# Fv substitutions against a Group-specific protein from Bacillales

Target sequence, Group-specific protein: MIPANIKVQIDEKALKQYIHEQLEQQIQHECLLVDVIKLAILLSMSQRFIEEEFLQDPRVRQFEVRKNKKRWYWYKETTEVIKQIIEDEWNK

Starting antibody Fv, the first parent (VH, prefix H:, and VL, prefix L:, each numbered sequentially): VH: QVQLVQSGAEVKKPGASVKLSCKASGYTSTLDMAHWVRQAPGQSLEWLGWILENNRNPQYSQKFQDRVTITRDTSARTSYMELSSLRSGDTAVYFCARDDPLKYTQAFDYWGKGTLVTVSS VL: DIQMTQSPDSLAVSLGERATINCKSSQSLLIKYASKYFIAWYQQKPGQPPKVLIYWGSKLKSGVPDRFSASGSGTDFTLTISSLQAADVAVYYCHQNYGKVHTFGQGTKVEIK

Folding the sequences together gives this model.
């Protein structure tokens, strides 16, 4: 038949491998470090708000990593503690 | 239910190093944070440092930072504290400690029984 | 490092009387949005590890008798035993967990007068 109708050729094995690699990349991206800008985006909050509400708190600050003048936070631990603070203390 | 089991007493000469262990049992947590605290005979508590799982974020007291190294073996649920260049003033009971993994209070709810280290010439 | 200074070094109190232990920090331990002071109080009896009594400046740990209380503001903190009992004879420590580096006060020995 006419090759002009095969604009999309799917190699199921290659597609599956590509999807797997993209999922692993996303997981790894979320499992390491976030800076203050990314953390504010993830929380849907301003940088000033998270600075005052969370980043000065010792429960969160213990996960801070500094490089020169930039601050980074371990993503998993920081978000878990922030969730716990919100759950225990907000709506009060 | 959380138990912190520490290694046995040590006798060392000045200038040597000591490496103590603390094994946690009865729980598994991604926020398992091991702290080390010492107490010389008749003296106050001194915090040495802590480290996060997978040897992340080591933090040491200014007094000890040049001589102390804290590490973890996460698969063995064990924390290690090594103190180098020992001197007689390092004679103390060395405790491991941690907070409640559900509350993140940063207060130490769980303590090992302590390991006596004696440094004598 | 944040310095913690306890007073007095020792305290003798009659059974049933009030015991008061003070601790002063070299900087504020307040997290204002959480309304918490990052200071804890410990009791230590001979041959035992310390036992936490109070955390976040005033929160009593479950199982600790309510004759223990703590308060403070800014840099000045107080542990109070409202009616001293024989079981309360111990050394008491404050602990700042506000900073990345933790420090303890030097301790206060409480005895029966």
């Amino acid at each position: 038949m006419i090759p002009a109708n095969i604009k999309v050729q799917i190699d199921e094995k290659a597609l599956k491998q590509y999807i797997h690699e993209q999922l692993e990349q996303q997981i790894q991206h979320e499992c390491l470090l976030v800076d203050v800008i990314k953390l504010a985006i993830l929380l849907s909050m301003s940088q000033r708000f998270i600075e005052e509400e969370f980043l000065q708190d010792p429960r969160v600050r213990q996960f801070e990593v500094r490089k020169n003048k930039k601050r980074w936070y371990w993503y998993k631990e920081t978000t878990e503690v922030i969730k716990q603070i919100i759950e225990d203390e907000w709506n009060k | 239910q959380v138990q912190l089991v520490q290694s046995g007493a040590e006798v060392k000469k000045p200038g040597a190093s000591v490496k103590l262990s603390c094994k946690a049992s009865g729980y598994t947590s991604t926020l398992d944070m091991a702290h080390w605290v010492r107490q010389a005979p008749g003296q106050s508590l001194e915090w040495l440092g802590w480290i996060l799982e997978n040897n992340r974020n080591p933090q040491y007291s200014q007094k000890f930072q040049d001589r102390v190294t804290i590490t973890r073996d996460t698969s063995a649920r064990t924390s290690y504290m090594e103190l180098s260049s020992l001197r007689s003033g390092d004679t103390a009971v060395y405790f491991c400690a941690r907070d409640d993994p559900l509350k993140y209070t940063q207060a130490f709810d769980y303590w090992g029984k302590g390991t006596l280290v004696t440094v004598s010439s | 490092d944040i310095q913690m200074t306890q007073s007095p070094d020792s305290l003798a109190v009659s059974l049933g009387e009030r015991a008061t232990i003070n601790c002063k920090s070299s900087q504020s331990l307040l997290i204002k949005y959480a309304s918490k002071y990052f200071i804890a109080w410990y009791q230590q009896k001979p041959g035992q590890p310390p036992k936490v009594l109070i955390y976040w400046g005033s929160k009593l740990k479950s199982g600790v008798p309510d004759r223990f209380s703590a308060s403070g503001s800014g840099t000045d903190f107080t542990l109070t035993i409202s009616s001293l009992q024989a079981a309360d004879v111990a050394v008491y420590y404050c602990h700042q967990n506000y900073g990345k580096v933790h420090t303890f006060g030097q301790g206060t020995k409480v005895e029966i007068k």

All structures here, and the direction of every binding change, were computed; no measurement has confirmed them.

## CDR-L1 and the tip of CDR-H3

The first mutant carried the substitution L:lysine 36 to alanine, in CDR-L1. It was predicted to bind far more weakly, so the parent stayed in place. L:Lys36 had formed a salt bridge with target Glu89 and packed on target Arg59, despite the like charge there. The mutant's pose could not be modelled with confidence. Alanine has no charge to offer Glu89, which probably contributed to the loss.

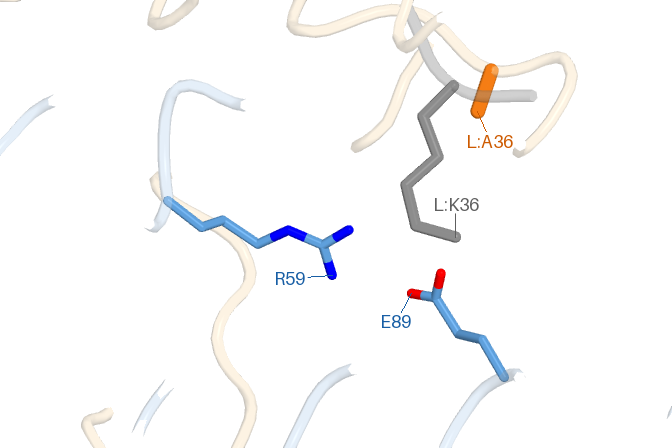
L:lysine 36 to alanine, laid onto the earlier design's pose, with the old side chain in gray, the new one in orange and target Arg59 and Glu89 in blue. Here and below, any dashes link polar atoms that lie close in one sampled model; some don't hold up in repeat predictions, and the text doesn't count them.

In CDR-H3, the substitution H:tyrosine 104 to phenylalanine came next. The mutant was level with the parent in the prediction and was not carried forward. Tyrosine had packed on target Arg59, Val81 and Gln84 and hydrogen-bonded to target Glu80. Phenylalanine kept the packing but lost the hydrogen bond, having no hydroxyl. The ring appears to have been enough here, even though L:Tyr98 also lost its packing on target Pro58.

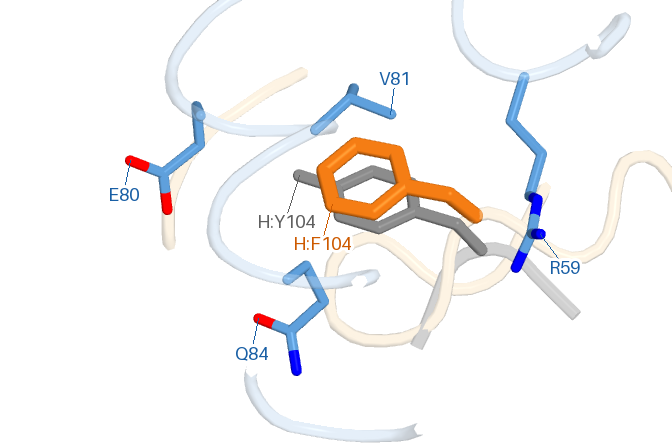
H:tyrosine 104 to phenylalanine, with target Arg59, Glu80, Val81 and Gln84.

Another mutant combined three CDR-L1 substitutions: L:tyrosine 33 to phenylalanine, L:alanine 34 to leucine and L:phenylalanine 38 to isoleucine. Together they were expected to hurt binding badly, and the parent was retained. Position 33 lost its hydrogen bond to target Glu52 and its packing on Glu53. Leucine 34 gained packing on target Glu53 and Asp57, while isoleucine 38 kept Pro58 but gave up Arg59. Farther away, H:Asn57 lost its hydrogen bond to target Trp74. The combination does not show which substitution did the damage.

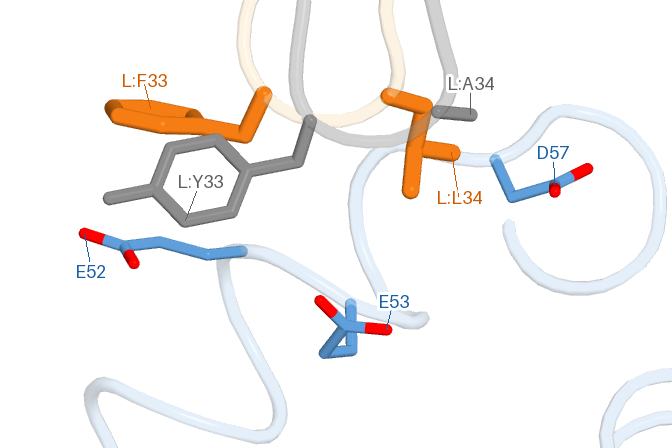
L:tyrosine 33 to phenylalanine and L:alanine 34 to leucine, with the old binder laid onto the new pose and target Glu52, Glu53 and Asp57 shown.

One of those positions was then changed alone, by L:phenylalanine 38 to leucine. This mutant came out far behind in the prediction, leaving the parent unchanged. Phenylalanine had packed on target Pro58 and Arg59; leucine packed only on Pro58, and neighbouring L:Lys36 lost its packing on Arg59. A flat aromatic ring may simply suit this proline and arginine better than a smaller aliphatic chain.

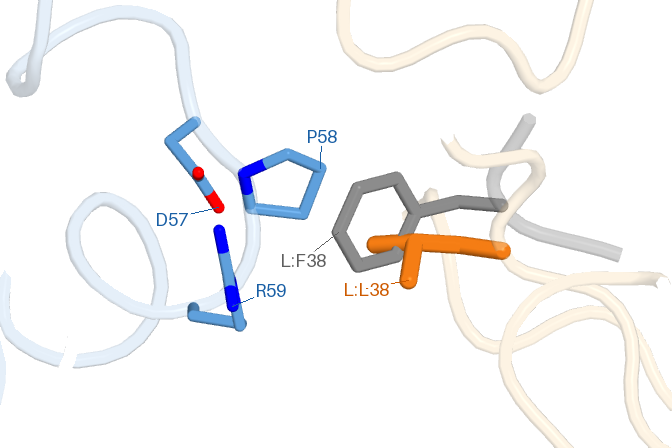
L:phenylalanine 38 to leucine, with target Asp57, Pro58 and Arg59.

## The third loops of both chains

In CDR-L3, L:tyrosine 98 to leucine was modelled next. It was predicted to bind more weakly and was set aside. Both residues packed on target Pro58, and both made a hydrogen bond to target Arg61 through their own backbone, which a side-chain change need not disturb. L:Lys100 even gained packing on Arg61. The listed contacts therefore do not explain the result, though the lost aromatic ring may matter.

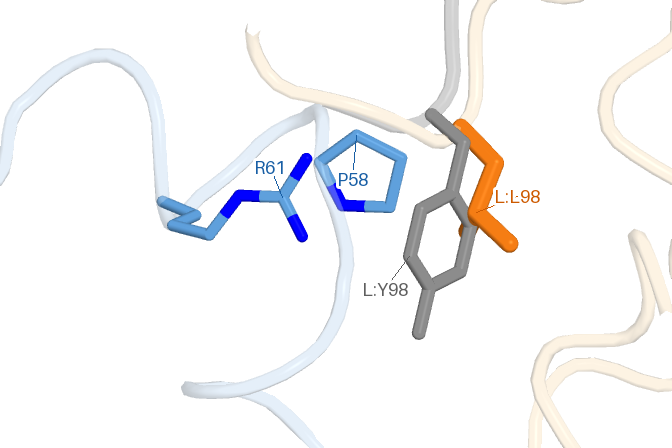
L:tyrosine 98 to leucine, with target Pro58 and Arg61.

The following mutant carried H:leucine 102 to isoleucine in CDR-H3. It was predicted to bind more tightly and became the new parent. Residue 102 itself made only slight contact with target Gln84 before and after. The visible gains lay elsewhere: H:Thr30 packed on target Glu80, H:Trp50 packed on target Phe63, and H:Lys103 formed a salt bridge with target Asp88. These may have helped, but the contacts do not show why isoleucine should bring them about.

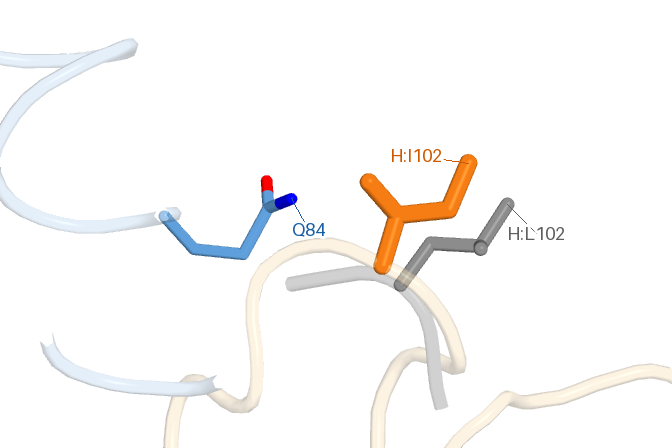
H:leucine 102 to isoleucine, with target Gln84.

## CDR-H2 and its neighbours

In CDR-H2, H:asparagine 57 to glutamine was predicted to destabilize the complex, and the parent was kept. Asparagine's side chain had hydrogen-bonded to the backbone of target Gln62 and to Trp74, and had packed on Trp74. Glutamine touched only the edges of Val65 and Trp74, and H:Gln106 lost its hydrogen bond to Gln62. The two side chains carry the same amide, so the extra length probably fitted poorly.

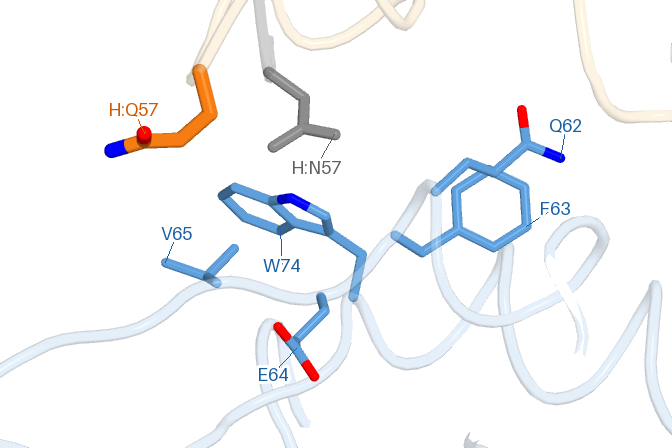
H:asparagine 57 to glutamine, with target Gln62, Phe63, Glu64, Val65 and Trp74.

A triple mutant joined H:leucine 52 to asparagine, L:tyrosine 33 to histidine and L:lysine 100 to tyrosine. It was predicted to bind far more weakly, and nothing was carried forward. H:Leu52 had packed on target Phe63 and Glu77; asparagine made only slight contact with Phe63. Histidine 33 kept its packing on Glu52 and Glu53 but not the hydrogen bond to Glu52. Tyrosine 100 still packed on Arg61, but exchanged a salt bridge with Glu64 for a hydrogen bond. Losing lysine's charge may have contributed, though the three effects cannot be separated.

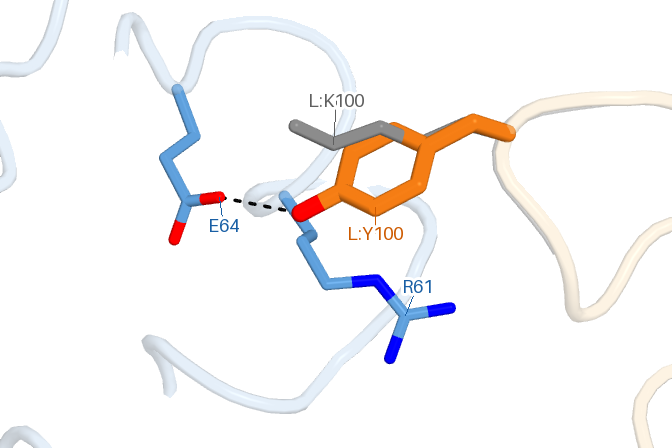
L:lysine 100 to tyrosine, with target Arg61 and Glu64.

The CDR-H3 tyrosine was revisited with H:tyrosine 104 to leucine. The prediction put this mutant about level with the parent, which remained unchanged. Tyrosine's hydrogen bond to target Glu80 and its packing on Glu80 and Val81 gave way to slight contacts with Arg59, Gln62, Val81 and Gln84. H:Lys103 lost its salt bridge with Asp88, while H:Leu31 gained packing on Val81. As with phenylalanine, binding did not appear to depend on the tyrosine hydroxyl.

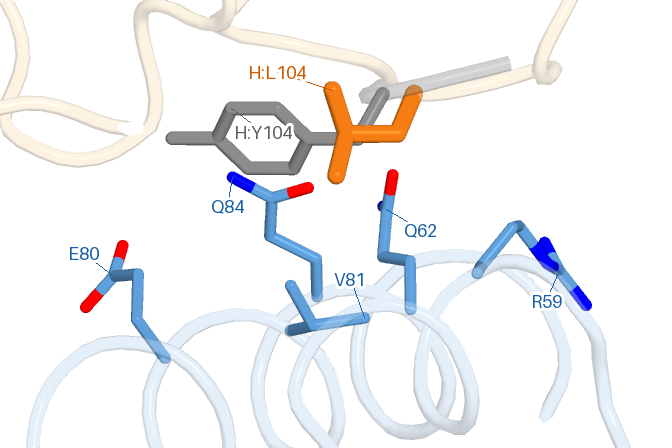
H:tyrosine 104 to leucine, with target Arg59, Gln62, Glu80, Val81 and Gln84.

Back in CDR-H2, H:asparagine 57 to valine came out behind in the prediction, and the parent held. Valine made no lasting contact with the target, so both hydrogen bonds and the packing on Trp74 disappeared. H:Thr30 also lost its packing on Glu80, and H:Lys103 its salt bridge with Asp88. A branched, nonpolar side chain seems a poor match for this spot.

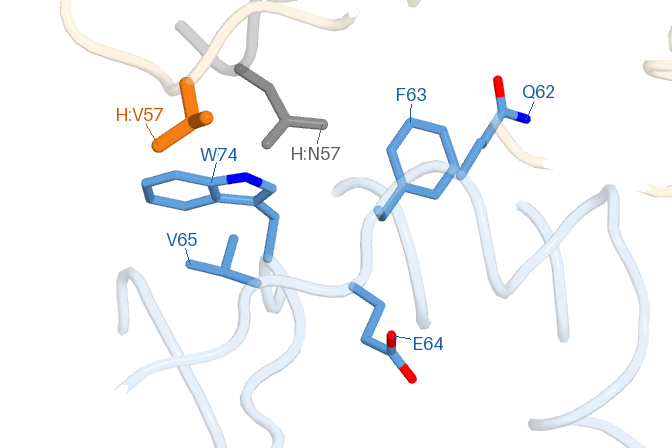
H:asparagine 57 to valine, with target Gln62, Phe63, Glu64, Val65 and Trp74.

L:phenylalanine 38 to leucine was then repeated in the current parent, which carried H:Ile102. It was again predicted to bind more weakly, though by a smaller margin than before, and was not adopted. This time leucine still packed on both target Pro58 and Arg59. However, L:Lys36 and L:Trp56 lost their packing on Arg59, and the backbone of L:Tyr98 lost its hydrogen bond to Arg61. The result again fits a preference for an aromatic ring.

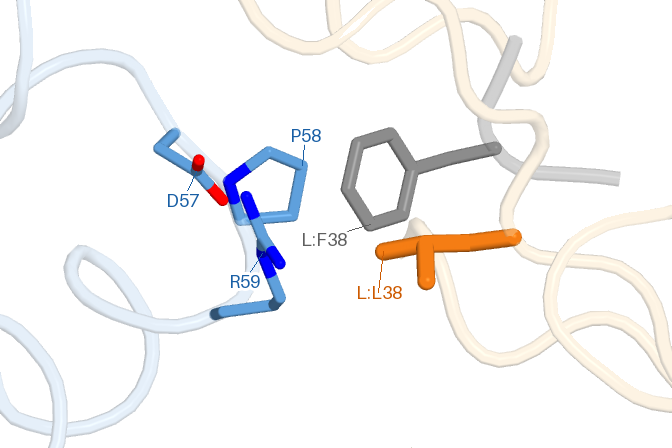
L:phenylalanine 38 to leucine, with target Asp57, Pro58 and Arg59.

A third single replacement at the CDR-H2 position was H:asparagine 57 to glycine. Its predicted binding was about the same as the parent's, and the parent stayed. Glycine, with no side chain, kept only slight contact with Trp74 and lost both hydrogen bonds. H:Leu52 gained packing on Trp74, which may have compensated. Losing those hydrogen bonds therefore cannot alone explain the weaker predictions for glutamine and valine; an ill-fitting side chain may be worse than none.

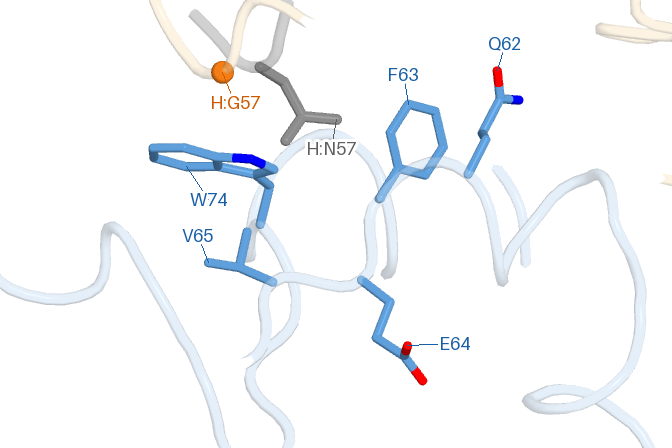
H:asparagine 57 to glycine, with target Gln62, Phe63, Glu64, Val65 and Trp74.

## Both chains together

One mutant combined H:threonine 30 to arginine in CDR-H1 with L:isoleucine 31 to phenylalanine and L:phenylalanine 38 to asparagine in CDR-L1. It was predicted to be far weaker than the parent, which was retained. Arginine 30 gained a salt bridge with target Glu80 and a hydrogen bond to Gln84, and phenylalanine 31 kept its packing on Asp57 and Pro58. Asparagine 38, however, lost Arg59, and H:Asn57 lost both hydrogen bonds. Placing a small polar group at 38 may have hurt, but no single substitution can be blamed.

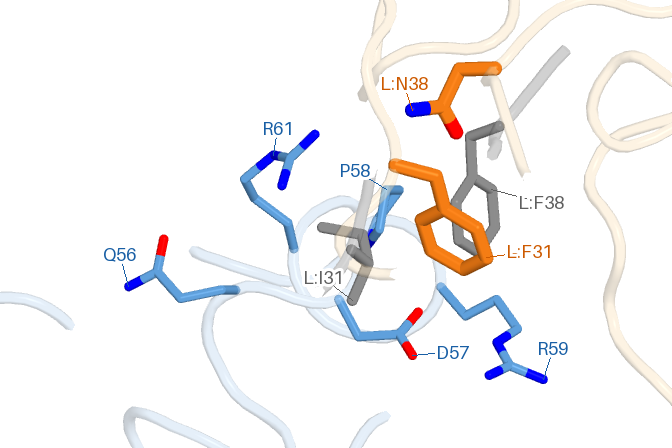
L:isoleucine 31 to phenylalanine and L:phenylalanine 38 to asparagine, with target Gln56, Asp57, Pro58, Arg59 and Arg61.

Another combined H:tyrosine 104 to leucine, H:glutamine 106 to leucine and L:tyrosine 33 to serine. It was predicted to bind more tightly and became the parent. Leucine 106 exchanged hydrogen bonds to the Pro58 backbone and to Gln62 for packing on Pro58 and Arg59. Serine 33 replaced a hydrogen bond to Glu52 with ones to the backbone of Glu52 and Glu53. The backbone of H:Ile102 also gained a hydrogen bond to Gln84. Since leucine 104 alone had made little difference, the gain probably needed one or both of the other substitutions.

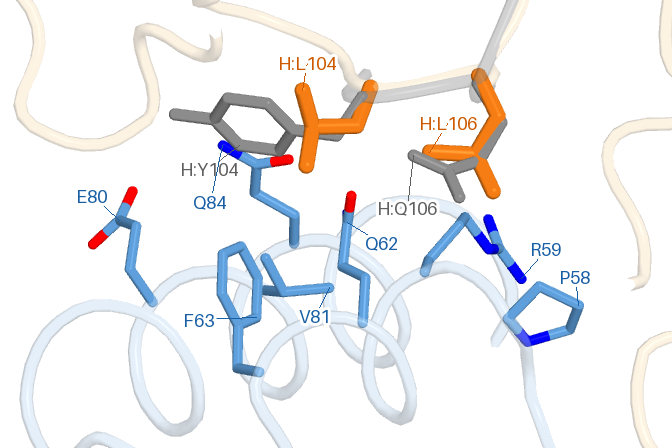
H:tyrosine 104 to leucine and H:glutamine 106 to leucine, with target Pro58, Arg59, Gln62, Phe63, Glu80, Val81 and Gln84.

In CDR-L3, L:asparagine 97 to methionine was predicted to leave binding about unchanged, and it was not carried forward. Both side chains only grazed target Pro58, so a change there plausibly had little to act on.

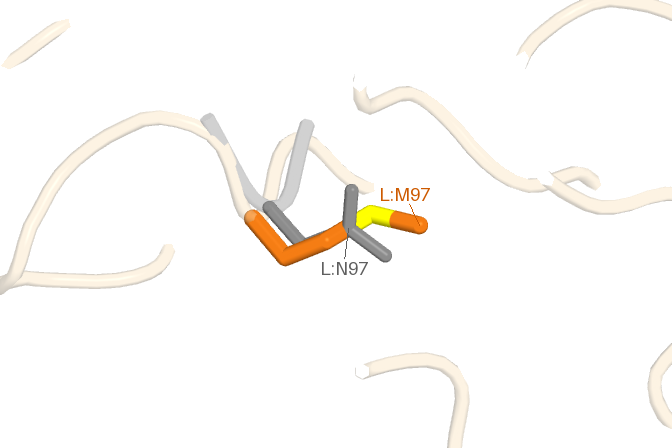
L:asparagine 97 to methionine, with no target residue close enough to be drawn.

In CDR-H3, H:lysine 103 to asparagine was predicted to weaken binding greatly, and the parent remained. Lysine had made only slight contact with target Gln84 and Asp88, and the mutant's pose was not modelled confidently. Removing a positive charge near Asp88 could hurt, but such sparse contacts do not explain so large an effect.

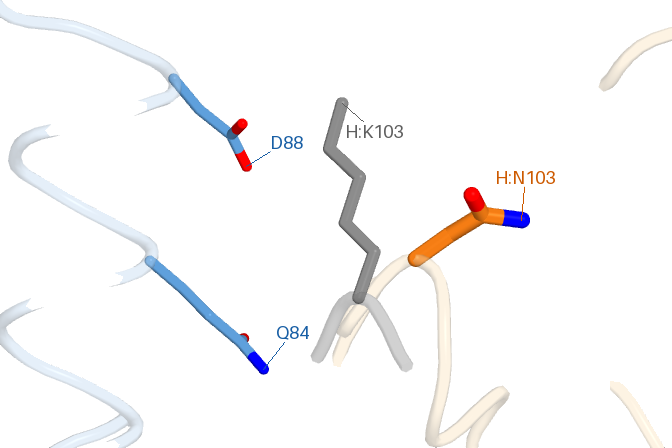
H:lysine 103 to asparagine, laid onto the earlier design's pose, with target Gln84 and Asp88.

In CDR-L1, L:isoleucine 31 to serine matched the parent in the prediction and was not adopted. Serine kept packing on target Pro58 but lost Asp57, and L:Ser33 lost its hydrogen bond to the Glu53 backbone. L:Tyr98 gained packing on Pro58, which may have offset these losses.

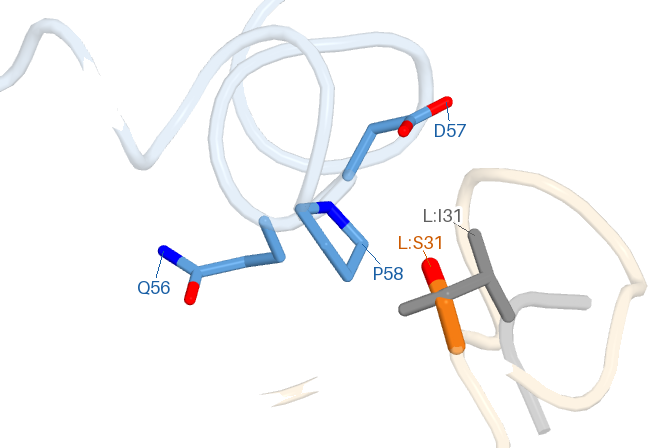
L:isoleucine 31 to serine, with target Gln56, Asp57 and Pro58.

A further mutant joined H:threonine 30 to arginine, H:asparagine 57 to glutamine and L:isoleucine 31 to leucine. It was predicted to destabilize the complex strongly, and the parent was kept. The modelled pose shifted: arginine 30 sat near the like-charged target Arg66, glutamine 57 only grazed Glu52, and leucine 31 packed on Arg59 and Val81 instead of Asp57 and Pro58. H:Trp50 lost its packing on Gln62. Charge repulsion may have contributed, but the shares cannot be divided.

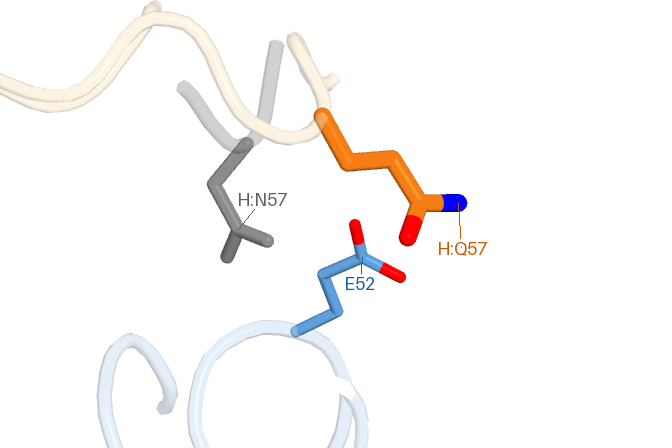
H:asparagine 57 to glutamine, with the old binder laid onto the new pose and target Glu52 shown.

## The resulting interface

The best design overall was the mutant with H:Leu104, H:Leu106 and L:Ser33, built on H:Ile102; it was predicted to bind more tightly than the starting Fv.

Best design (VH and VL): VH: QVQLVQSGAEVKKPGASVKLSCKASGYTSTLDMAHWVRQAPGQSLEWLGWILENNRNPQYSQKFQDRVTITRDTSARTSYMELSSLRSGDTAVYFCARDDPIKLTLAFDYWGKGTLVTVSS VL: DIQMTQSPDSLAVSLGERATINCKSSQSLLIKSASKYFIAWYQQKPGQPPKVLIYWGSKLKSGVPDRFSASGSGTDFTLTISSLQAADVAVYYCHQNYGKVHTFGQGTKVEIK

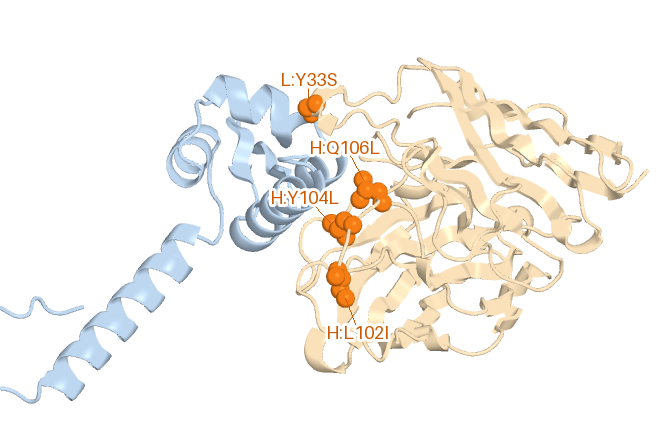
The whole final complex, with the target in pale blue, the binder in pale orange and the side chains that differ from the start as orange spheres.

## What this target wants from a binder

The predictions favor a positive charge at L:36, facing target Glu89, and an aromatic ring at L:38, against Pro58 and Arg59. Leucine at 38 was predicted to be weaker in both parents. Tyrosine is preferred over leucine at L:98, and lysine over asparagine at H:103, although the contacts explain neither well.

H:57 favors asparagine or glycine; glutamine and valine are best avoided. At H:102, isoleucine is favored over leucine. H:104 tolerates tyrosine, phenylalanine or leucine, L:31 accepts isoleucine or serine, and L:97 appears permissive.

Other lessons are less certain because substitutions came together. Leucine at H:106 and serine at L:33 belong to the best design, but their separate worth is unknown. Arginine at H:30 appeared only in combinations predicted to be much weaker, so it is a risk rather than a proven fault. Keeping leucine at H:52, beside Phe63, and lysine at L:100, paired with Glu64, is prudent on the same limited evidence.